Client: Which surface of the antitoxin Xre/MbcA/ParS-like toxin-binding domain-containing protein does this antibody Fv cover?

Target: MNGQPINDQAWAAIRTEFTLPTLQQVRRRLSELMEDPEPVMRQLVRVFIDDGTFCPGFQFLPGGQLHPQVIELFGHALELDIPHNYFTLWMVTPSRALAGDRPVDHLKGDPAPLLRALESYRWR

Starting Fv: VH: EVQLVESGGGLVQPGGSLRLSCAASGFKFSLFKMHWVRQAPGKGLEWVASIDPKEDKTYYADSVKGRFTISADTSKNTAYLQMNSLRAEDTAVYYCARDIPFVFGPDTIEYWGQGTLVTVSS VL: DIQMTQSPSSLSASVGDRVTITCRASQSINRYLAWYQQKPGKAPKLLIYSADYLQSGVPSRFSGSRSGTDFTLTISSLQPEDFATYYCQQYVNYTYTFGQGTKVEIK

A model of the two together, with the target as the first chain:
């Protein structure tokens, strides 16, 4: 069922729990927090909703640092040809590979279970 | 290194006034919210006031509204708490604090000073 | 106003024990909950933010969890330096509220 269209309720849920700022909002905020936002801007996980580009909030740490496990998982997702929107959905969707937990709730420990769960993800 | 040093505490009579200062260093003062949190002897923590110097906004706990005023002087990297019409229940250690700089979402406190004691007693 | 009900008020435990402190919010606060440690005569120290994110420099024996409006701080193996009072705090809006605190005493 991983190839189904992502509905508006999924994005609303992400916005409520984690925030879902626009790319412009992120650039403005990072410019307040650091001298040069461009290295961080280049690494952002982005989603494309209608005519906008948004950045899921679960990737941000204080001071504008990006969560290293999120960025590692995203890099791996790109190697697996997983689209940005489906990677973000996977992060917040309960997974059988994680015993019913969401990937976003596993960011504190060993990344290997998350990487294995991502490799088993069938987004098509 | 982030440092917050409170001063101005002391003994004051009920109905009196006192001004607390919080000298900040080790960060760009104008970019952070500052807070005052107090702790009565033997009691828990109670938030008192906050200031966002970038947006020039202030917030107060109901217990101090109309009596206390938080302010900041960014040229001196200093936050202030003007306390008027003091009551015995205002007796506490007053901590100055700085927020955690989240990218988005609400902020909370990361760094605390060591506090200054205010005693309101006849 | 959002009330934070913390339990227990105090506990005594031995070095090596697993300690659990709970905090309940009177309404939804999303994940915007922090835990602070305060040792006698010292200012509070941030341990955990966003319910379960460990602050830099805090030992990994500390962890947080969330279930709805119920939040838990766990110390997996209590150490002598963990003698302190612990506070939860909501920050979902501009009016911060602390729990009443939990004093942890080492036997």
């Amino acid at each position: 069922m991983n190839g189904q269209p992502i509905n508006d309720q999924a994005w609303a849920a992400i916005r409520t729990e984690f925030t879902l700022p626009t790319l412009q909002q992120v650039r403005r905020r990072l410019s307040e927090l650091m001298e040069d936002p461009e290295p961080v801007m280049r690494q952002l996980v982005r989603v494309f909703i209608d005519d906008g580009t948004f950045c899921p909030g679960f990737q941000f740490l204080p001071g504008g640092q990006l969560h290293p496990q999120v960025i590692e998982l995203f890099g791996h997702a790109l190697e697996l040809d997983i689209p940005h929107n489906y990677f973000t959905l996977w992060m917040v969707t309960p997974s059988r590979a994680l015993a019913g937990d969401r990937p976003v709730d596993h960011l504190k420990g060993d990344p290997a279970p998350l990487l294995r769960a991502l490799e088993s993800y069938r987004w098509r | 290194e982030v440092q917050l040093v409170e001063s101005g505490g002391g003994l004051v009579q009920p109905g009196g006034s006192l001004r607390l200062s919080c000298a900040a260093s080790g960060f760009k003062f104008s970019l952070f919210k500052m807070h005052w949190v107090r702790q009565a002897p033997g009691k828990g923590l109670e938030w008192v006031a906050s200031i966002d110097p970038k947006e020039d906004k202030t917030y107060y706990a109901d217990s101090v509204k109309g009596r206390f005023t938080i302010s900041a002087d960014t040229s001196k990297n200093t936050a202030y708490l003007q306390m008027n019409s003091l009551r015995a229940e205002d007796t506490a250690v007053y901590y100055c604090a700085r927020d955690i700089p989240f990218v988005f979402g609400p902020d909370t406190i990361e760094y605390w000073g060591q506090g200054t004691l205010v005693t309101v007693s006849s | 106003d959002i009330q934070m009900t913390q339990s227990p008020s105090s506990l005594s435990a031995s070095v090596g024990d697993r300690v659990t402190i709970t905090c309940r919010a009177s309404q939804s606060i999303n994940r915007y909950l922090a835990w602070y440690q305060q040792k006698p005569g010292k200012a509070p120290k941030l341990l955990i933010y966003s319910a379960d994110y460990l602050q830099s420099g805090v030992p990994s024996r500390f962890s947080g969890s969330r279930s709805g409006t119920d939040f838990t701080l766990t110390i997996s193996s209590l150490q002598p330096e963990d003698f302190a009072t612990y506070y939860c705090q909501q920050y979902v809006n501009y009016t911060y509220t602390f729990g009443q605190g939990t004093k942890v005493e080492i036997k």

Consultant: It covers a helical patch spanning Thr16 to Leu33, the strand and loop from Phe60 to Gly64, and an edge near Lys108. Binder residues carry VH or VL, numbered sequentially along each chain; all others are the target's. Structures and outcomes here are computed, not measured.

Client: What does the first trial, tyrosine in place of VL Arg31, do?

Consultant: It ranks far lower than the start, which remains our reference. Arginine forms a salt bridge with Glu17 and lies against Phe18, though near the like-charged Arg102. The variant has no reliable pose; perhaps a rigid ring fits poorly here.

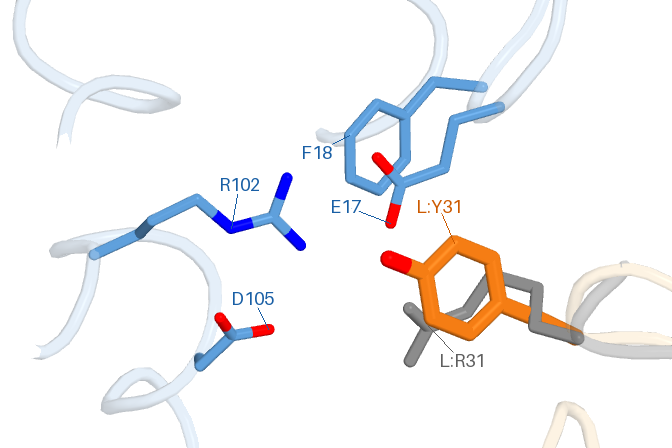
Tyrosine in place of VL Arg31, overlaid on the earlier pose near Glu17, Phe18 and Arg102, with the old side chain gray, the new orange and target residues blue. Each close-up shows one of several predicted models, with close polar atoms joined by dashes; some don't hold up in repeat predictions, and the text doesn't count them.

Client: And isoleucine in place of VH Leu31?

Consultant: That is predicted to bind more tightly and becomes the reference. Leucine only grazes Glu32, whereas isoleucine rests against it, perhaps because it branches nearer the backbone. VL Tyr32 also gains a hydrogen bond to the Glu17 backbone.

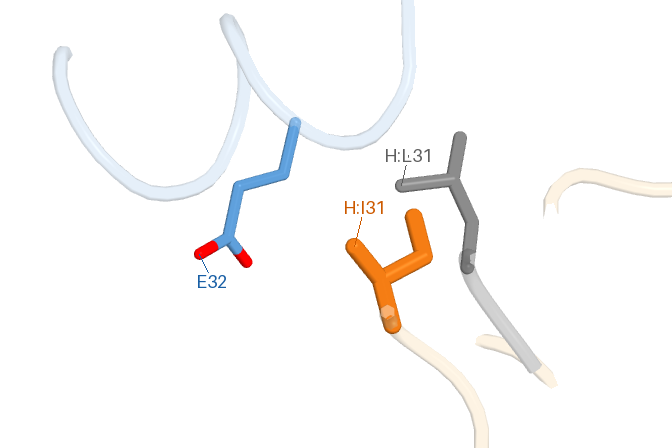
Isoleucine in place of VH Leu31, beside Glu32.

Client: What about phenylalanine in place of VH Lys54, tyrosine for VH Phe102, glycine for VL Arg31 and glutamate for VL Asp52?

Consultant: By the model, this is far less likely to bind, and its placement is uncertain. Salt bridges to Glu32 and Glu17 become impossible, which may matter, but no single substitution can be blamed.

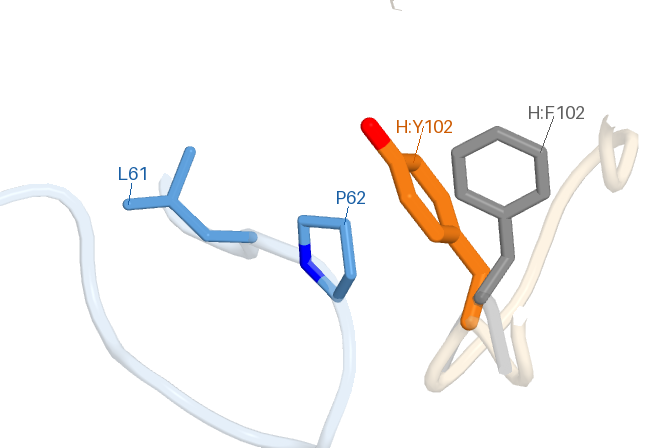
Tyrosine in place of VH Phe102, with Leu61 and Pro62.

Client: Alanine in place of VL Tyr49?

Consultant: Predicted binding is much weaker. This framework tyrosine leans on Pro62, and alanine makes no lasting contact. The VH Pro101 contact with Pro62 and the VL Asp52 salt bridge to Lys108 also go, suggesting the ring steadies its surroundings.

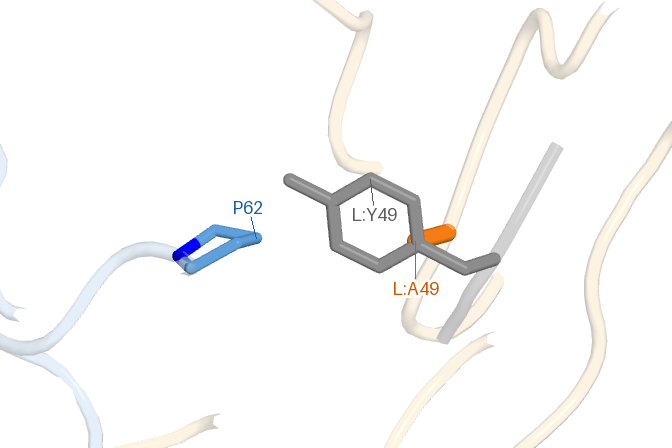
Alanine in place of VL Tyr49, near Pro62.

Client: Next, threonine in place of VH Val103, tyrosine for VH Phe104, serine for VH Gly105 and arginine for VL Tyr32?

Consultant: The set ranks far lower, with no dependable pose. In the reference, VH Val103 touches Arg29, Leu30 and Phe60, while VH Phe104 covers Pro21, Gln25 and Val26. Hydroxyls may be costly in that largely nonpolar patch, though the other substitutions could contribute.

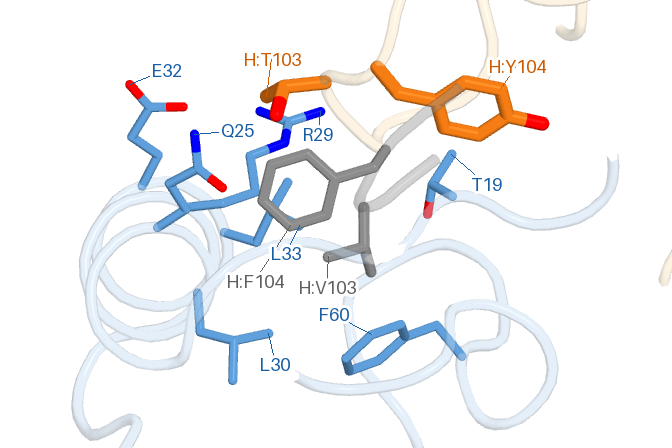
Tyrosine for VH Phe104 and threonine for VH Val103, overlaid on the earlier pose near Gln25, Arg29, Leu30 and Phe60.

Client: Methionine in place of VH Phe102, with leucine for VH Val103?

Consultant: The pair is predicted to bind more tightly, giving a new reference. Methionine preserves the Pro62 contact, both backbones still hydrogen-bond to Arg29, and leucine reaches further, to Leu33 and Gly64. Fuller nonpolar packing may outweigh the lost contact between VH Ile31 and Glu32, but the credit is shared.

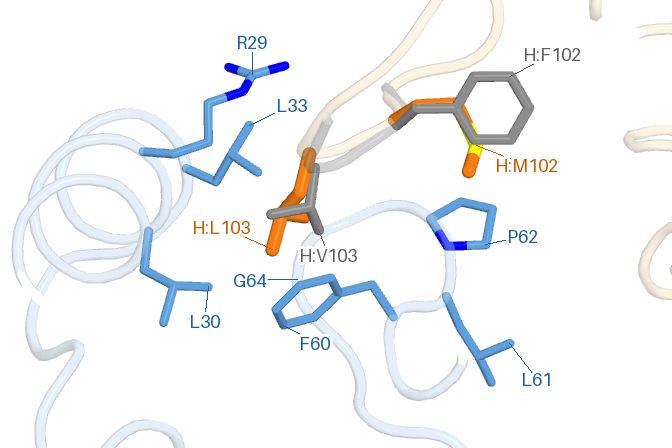
Leucine for VH Val103 and methionine for VH Phe102, among Arg29, Leu33, Phe60, Pro62 and Gly64.

Client: Leucine in place of VH Pro101?

Consultant: It ranks higher and is carried forward. The backbone hydrogen bond with Gly63 stays, while the side chain trades Pro62 for Leu33, and VH Met102 picks up Leu61. Burying leucine against leucine plausibly helps.

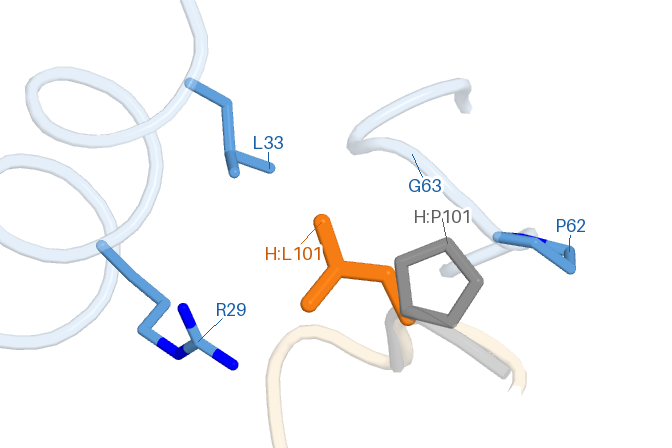
Leucine in place of VH Pro101, with Leu33, Pro62 and Gly63.

Client: Arginine in place of VH Ile100, plus tyrosine for VH Leu103?

Consultant: Binding becomes far less likely, by the model, which cannot settle on a pose. Isoleucine sits on Pro62, and leucine against Arg29, Leu30 and Phe60. Either a charge or a bulky polar ring could disturb such packing.

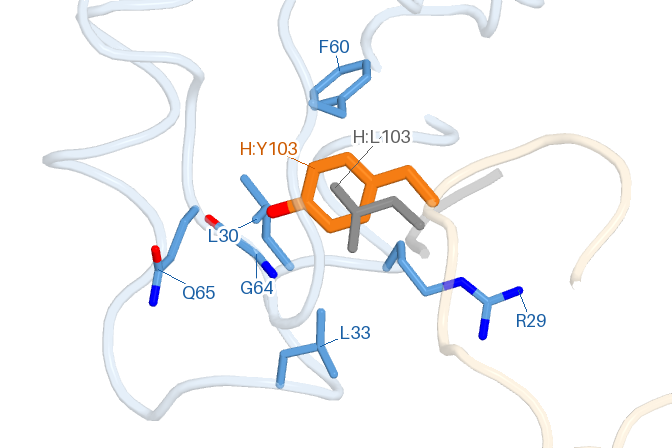
Tyrosine in place of VH Leu103, with Arg29, Leu30 and Phe60.

Client: How about leucine in place of VH Pro53, glutamine for VH Met102, tyrosine for VL Asn30 and serine for VL Arg31?

Consultant: Tighter binding is predicted, so this becomes the reference. Glutamine exchanges its predecessor's Arg29, Leu61 and Pro62 contacts for a hydrogen bond to the Phe60 backbone. Tyrosine lies against Glu17, where asparagine bonded to the Thr16 backbone. Serine just brushes Asp105, giving up the Glu17 salt bridge but removing a positive charge near Arg102. VH position 53 makes no stable contact either way. Which substitution helps is unresolved.

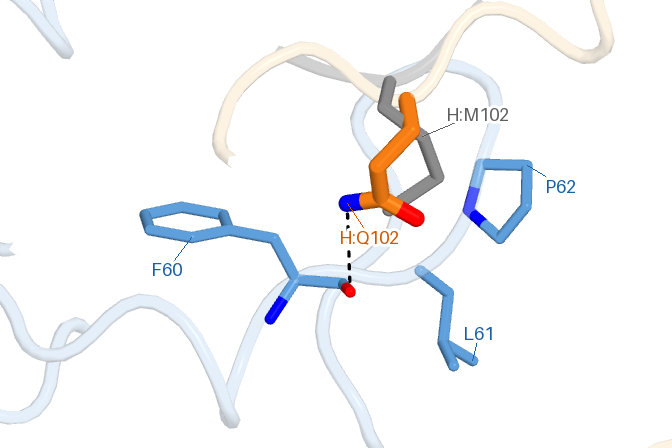
Glutamine in place of VH Met102, beside Phe60, Leu61 and Pro62.

Client: Histidine in place of VH Lys28, tryptophan for VH Leu103, tyrosine for VH Phe104 and asparagine for VL Asp52?

Consultant: That ranks much lower. Tryptophan adds hydrogen bonds to the Leu61 and Gln65 backbones, tyrosine adds another to the Gln25 backbone, and asparagine stays on Lys108. However, histidine loses lysine's bond to the Glu32 backbone, and VH Ile31 leaves Leu33. The contacts do not readily explain so large a drop.

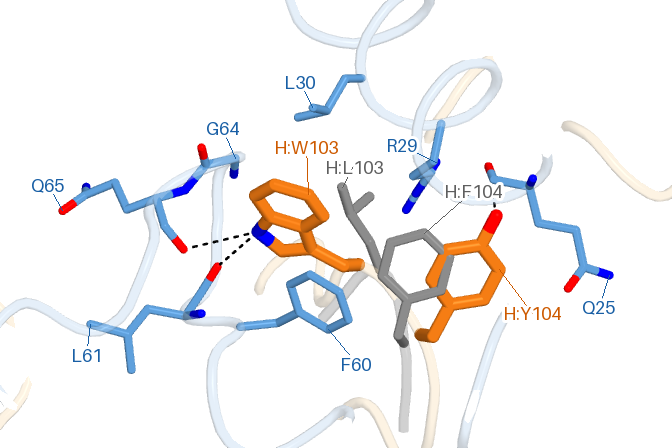
Tryptophan for VH Leu103 and tyrosine for VH Phe104, with Gln25, Arg29, Leu61 and Gln65.

Client: Phenylalanine in place of VL Ser31?

Consultant: It is predicted to bind more weakly, despite reaching Phe18. That gain does not explain the result, but alongside the earlier tyrosine it suggests aromatic rings suit this position poorly.

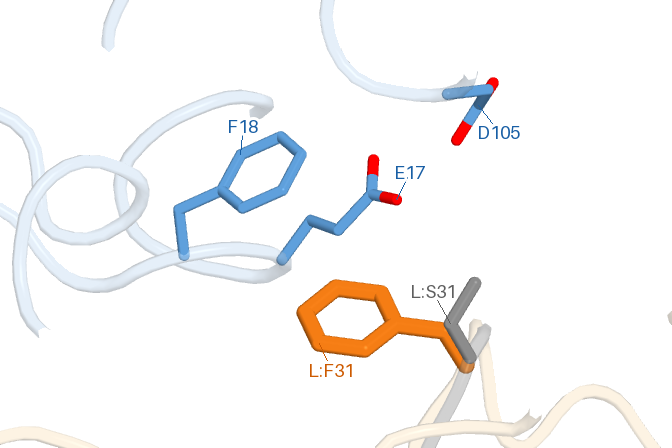
Phenylalanine in place of VL Ser31, near Glu17, Phe18 and Asp105.

Client: Valine in place of VH Ile31?

Consultant: The ranking is essentially unchanged, and isoleucine stays. Both touch Leu33, so the smaller branched side chain apparently suffices.

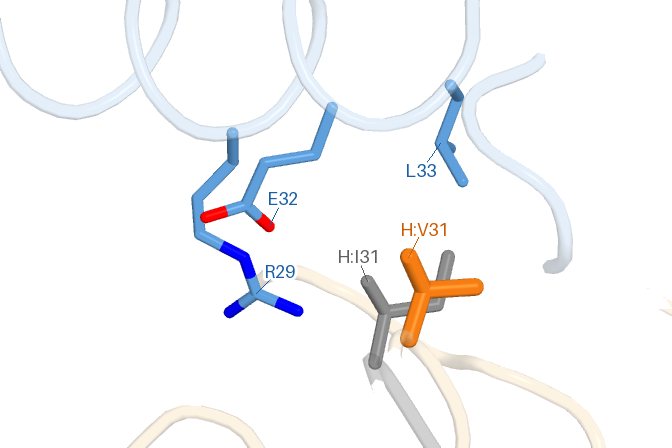
Valine in place of VH Ile31, beside Glu32 and Leu33.

Client: Histidine in place of VH Phe104?

Consultant: The model finds it far less likely to bind. Histidine touches Phe60 and bonds to its backbone, but abandons Pro21, Gln25, Val26 and Arg29, while VH Gln102 loses its own bond to Phe60. A smaller, polar ring seems unable to cover the patch.

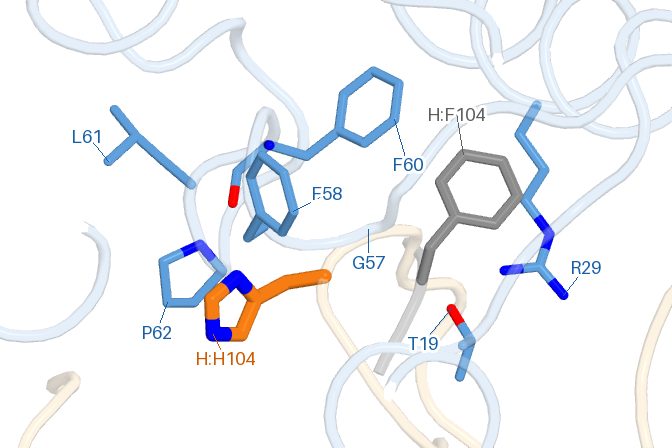
Histidine in place of VH Phe104, with Thr19, Arg29 and Phe60.

Client: Phenylalanine in place of VH Leu103, leucine for VL Tyr30, phenylalanine for VL Tyr32 and methionine for VL Tyr53?

Consultant: Together they rank far lower and yield no trustworthy pose. In the reference, VL Tyr32 hydrogen-bonds to the Glu17 backbone and VL Tyr53 to His67. Losing those hydroxyls could hurt, as could crowding at VH position 103.

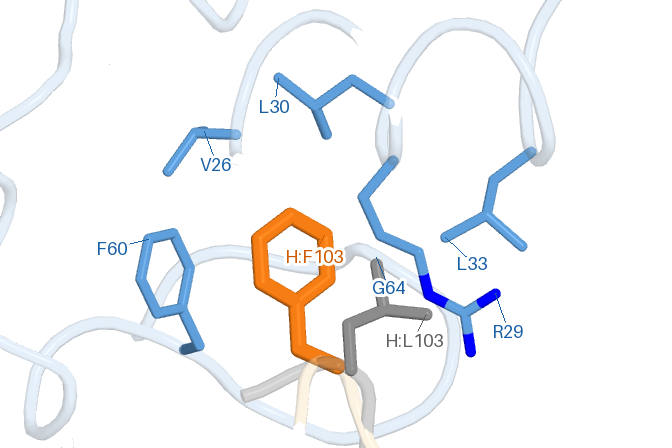
Phenylalanine in place of VH Leu103, with Arg29, Leu33, Phe60 and Gly64.

Client: Tyrosine in place of VL Asp52?

Consultant: Predicted binding is about level, so aspartate remains. Both rest against Lys108, suggesting that a negative charge is dispensable here.

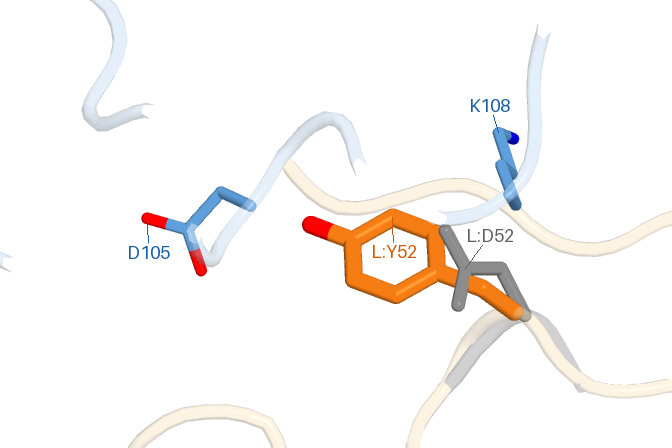
Tyrosine in place of VL Asp52, near Asp105 and Lys108.

Client: Valine in place of VH Ile31, leucine for VH Ile100, phenylalanine for VH Leu103 and lysine for VL Asp52?

Consultant: Much weaker binding is predicted, without a credible pose. Valine alone is neutral, so suspicion falls on altered packing at Pro62, a ring beside Arg29, or lysine facing the like-charged Lys108.

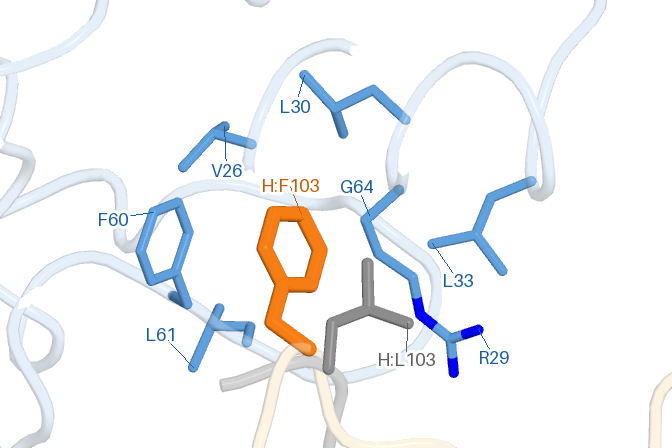
Phenylalanine in place of VH Leu103, among Arg29, Leu30, Leu33 and Phe60.

Client: Which design comes out best overall?

Consultant: The reference from the ninth trial, which ranks far higher than the start and has a confidently predicted interface. It carries the substituted VH Ile31, Leu53, Leu101, Gln102 and Leu103, and VL Tyr30 and Ser31.

Final Fv: VH: EVQLVESGGGLVQPGGSLRLSCAASGFKFSIFKMHWVRQAPGKGLEWVASIDLKEDKTYYADSVKGRFTISADTSKNTAYLQMNSLRAEDTAVYYCARDILQLFGPDTIEYWGQGTLVTVSS VL: DIQMTQSPSSLSASVGDRVTITCRASQSIYSYLAWYQQKPGKAPKLLIYSADYLQSGVPSRFSGSRSGTDFTLTISSLQPEDFATYYCQQYVNYTYTFGQGTKVEIK

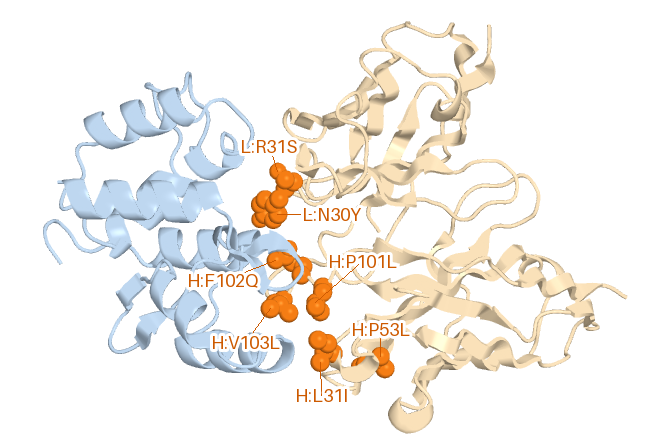
The final complex, with the target pale blue, the binder pale orange and side chains differing from the start as orange spheres.

Client: So what does this target want from a binder?

Consultant: The predictions favor a largely nonpolar third VH loop: isoleucine at 100 on Pro62, leucines at 101 and 103 around Leu33, and phenylalanine at 104 across Pro21, Val26, Arg29 and Phe60. Glutamine at VH 102 can bond to the target's backbone. Around that core, they favor isoleucine or valine at VH 31 and a ring at VL 49 against Pro62. The best design also has VH Lys28 and Lys54 at Glu32, VL Tyr30 and Tyr32 at Glu17, and VL Tyr53 at His67, though none is tested alone.

They argue against aromatics at VL 31, alanine at VL 49 and histidine at VH 104. Every variant with an aromatic at VH 103 or tyrosine at VH 104 also ranks far lower, although always with other substitutions present. Extra contacts alone do not guarantee tighter predicted binding.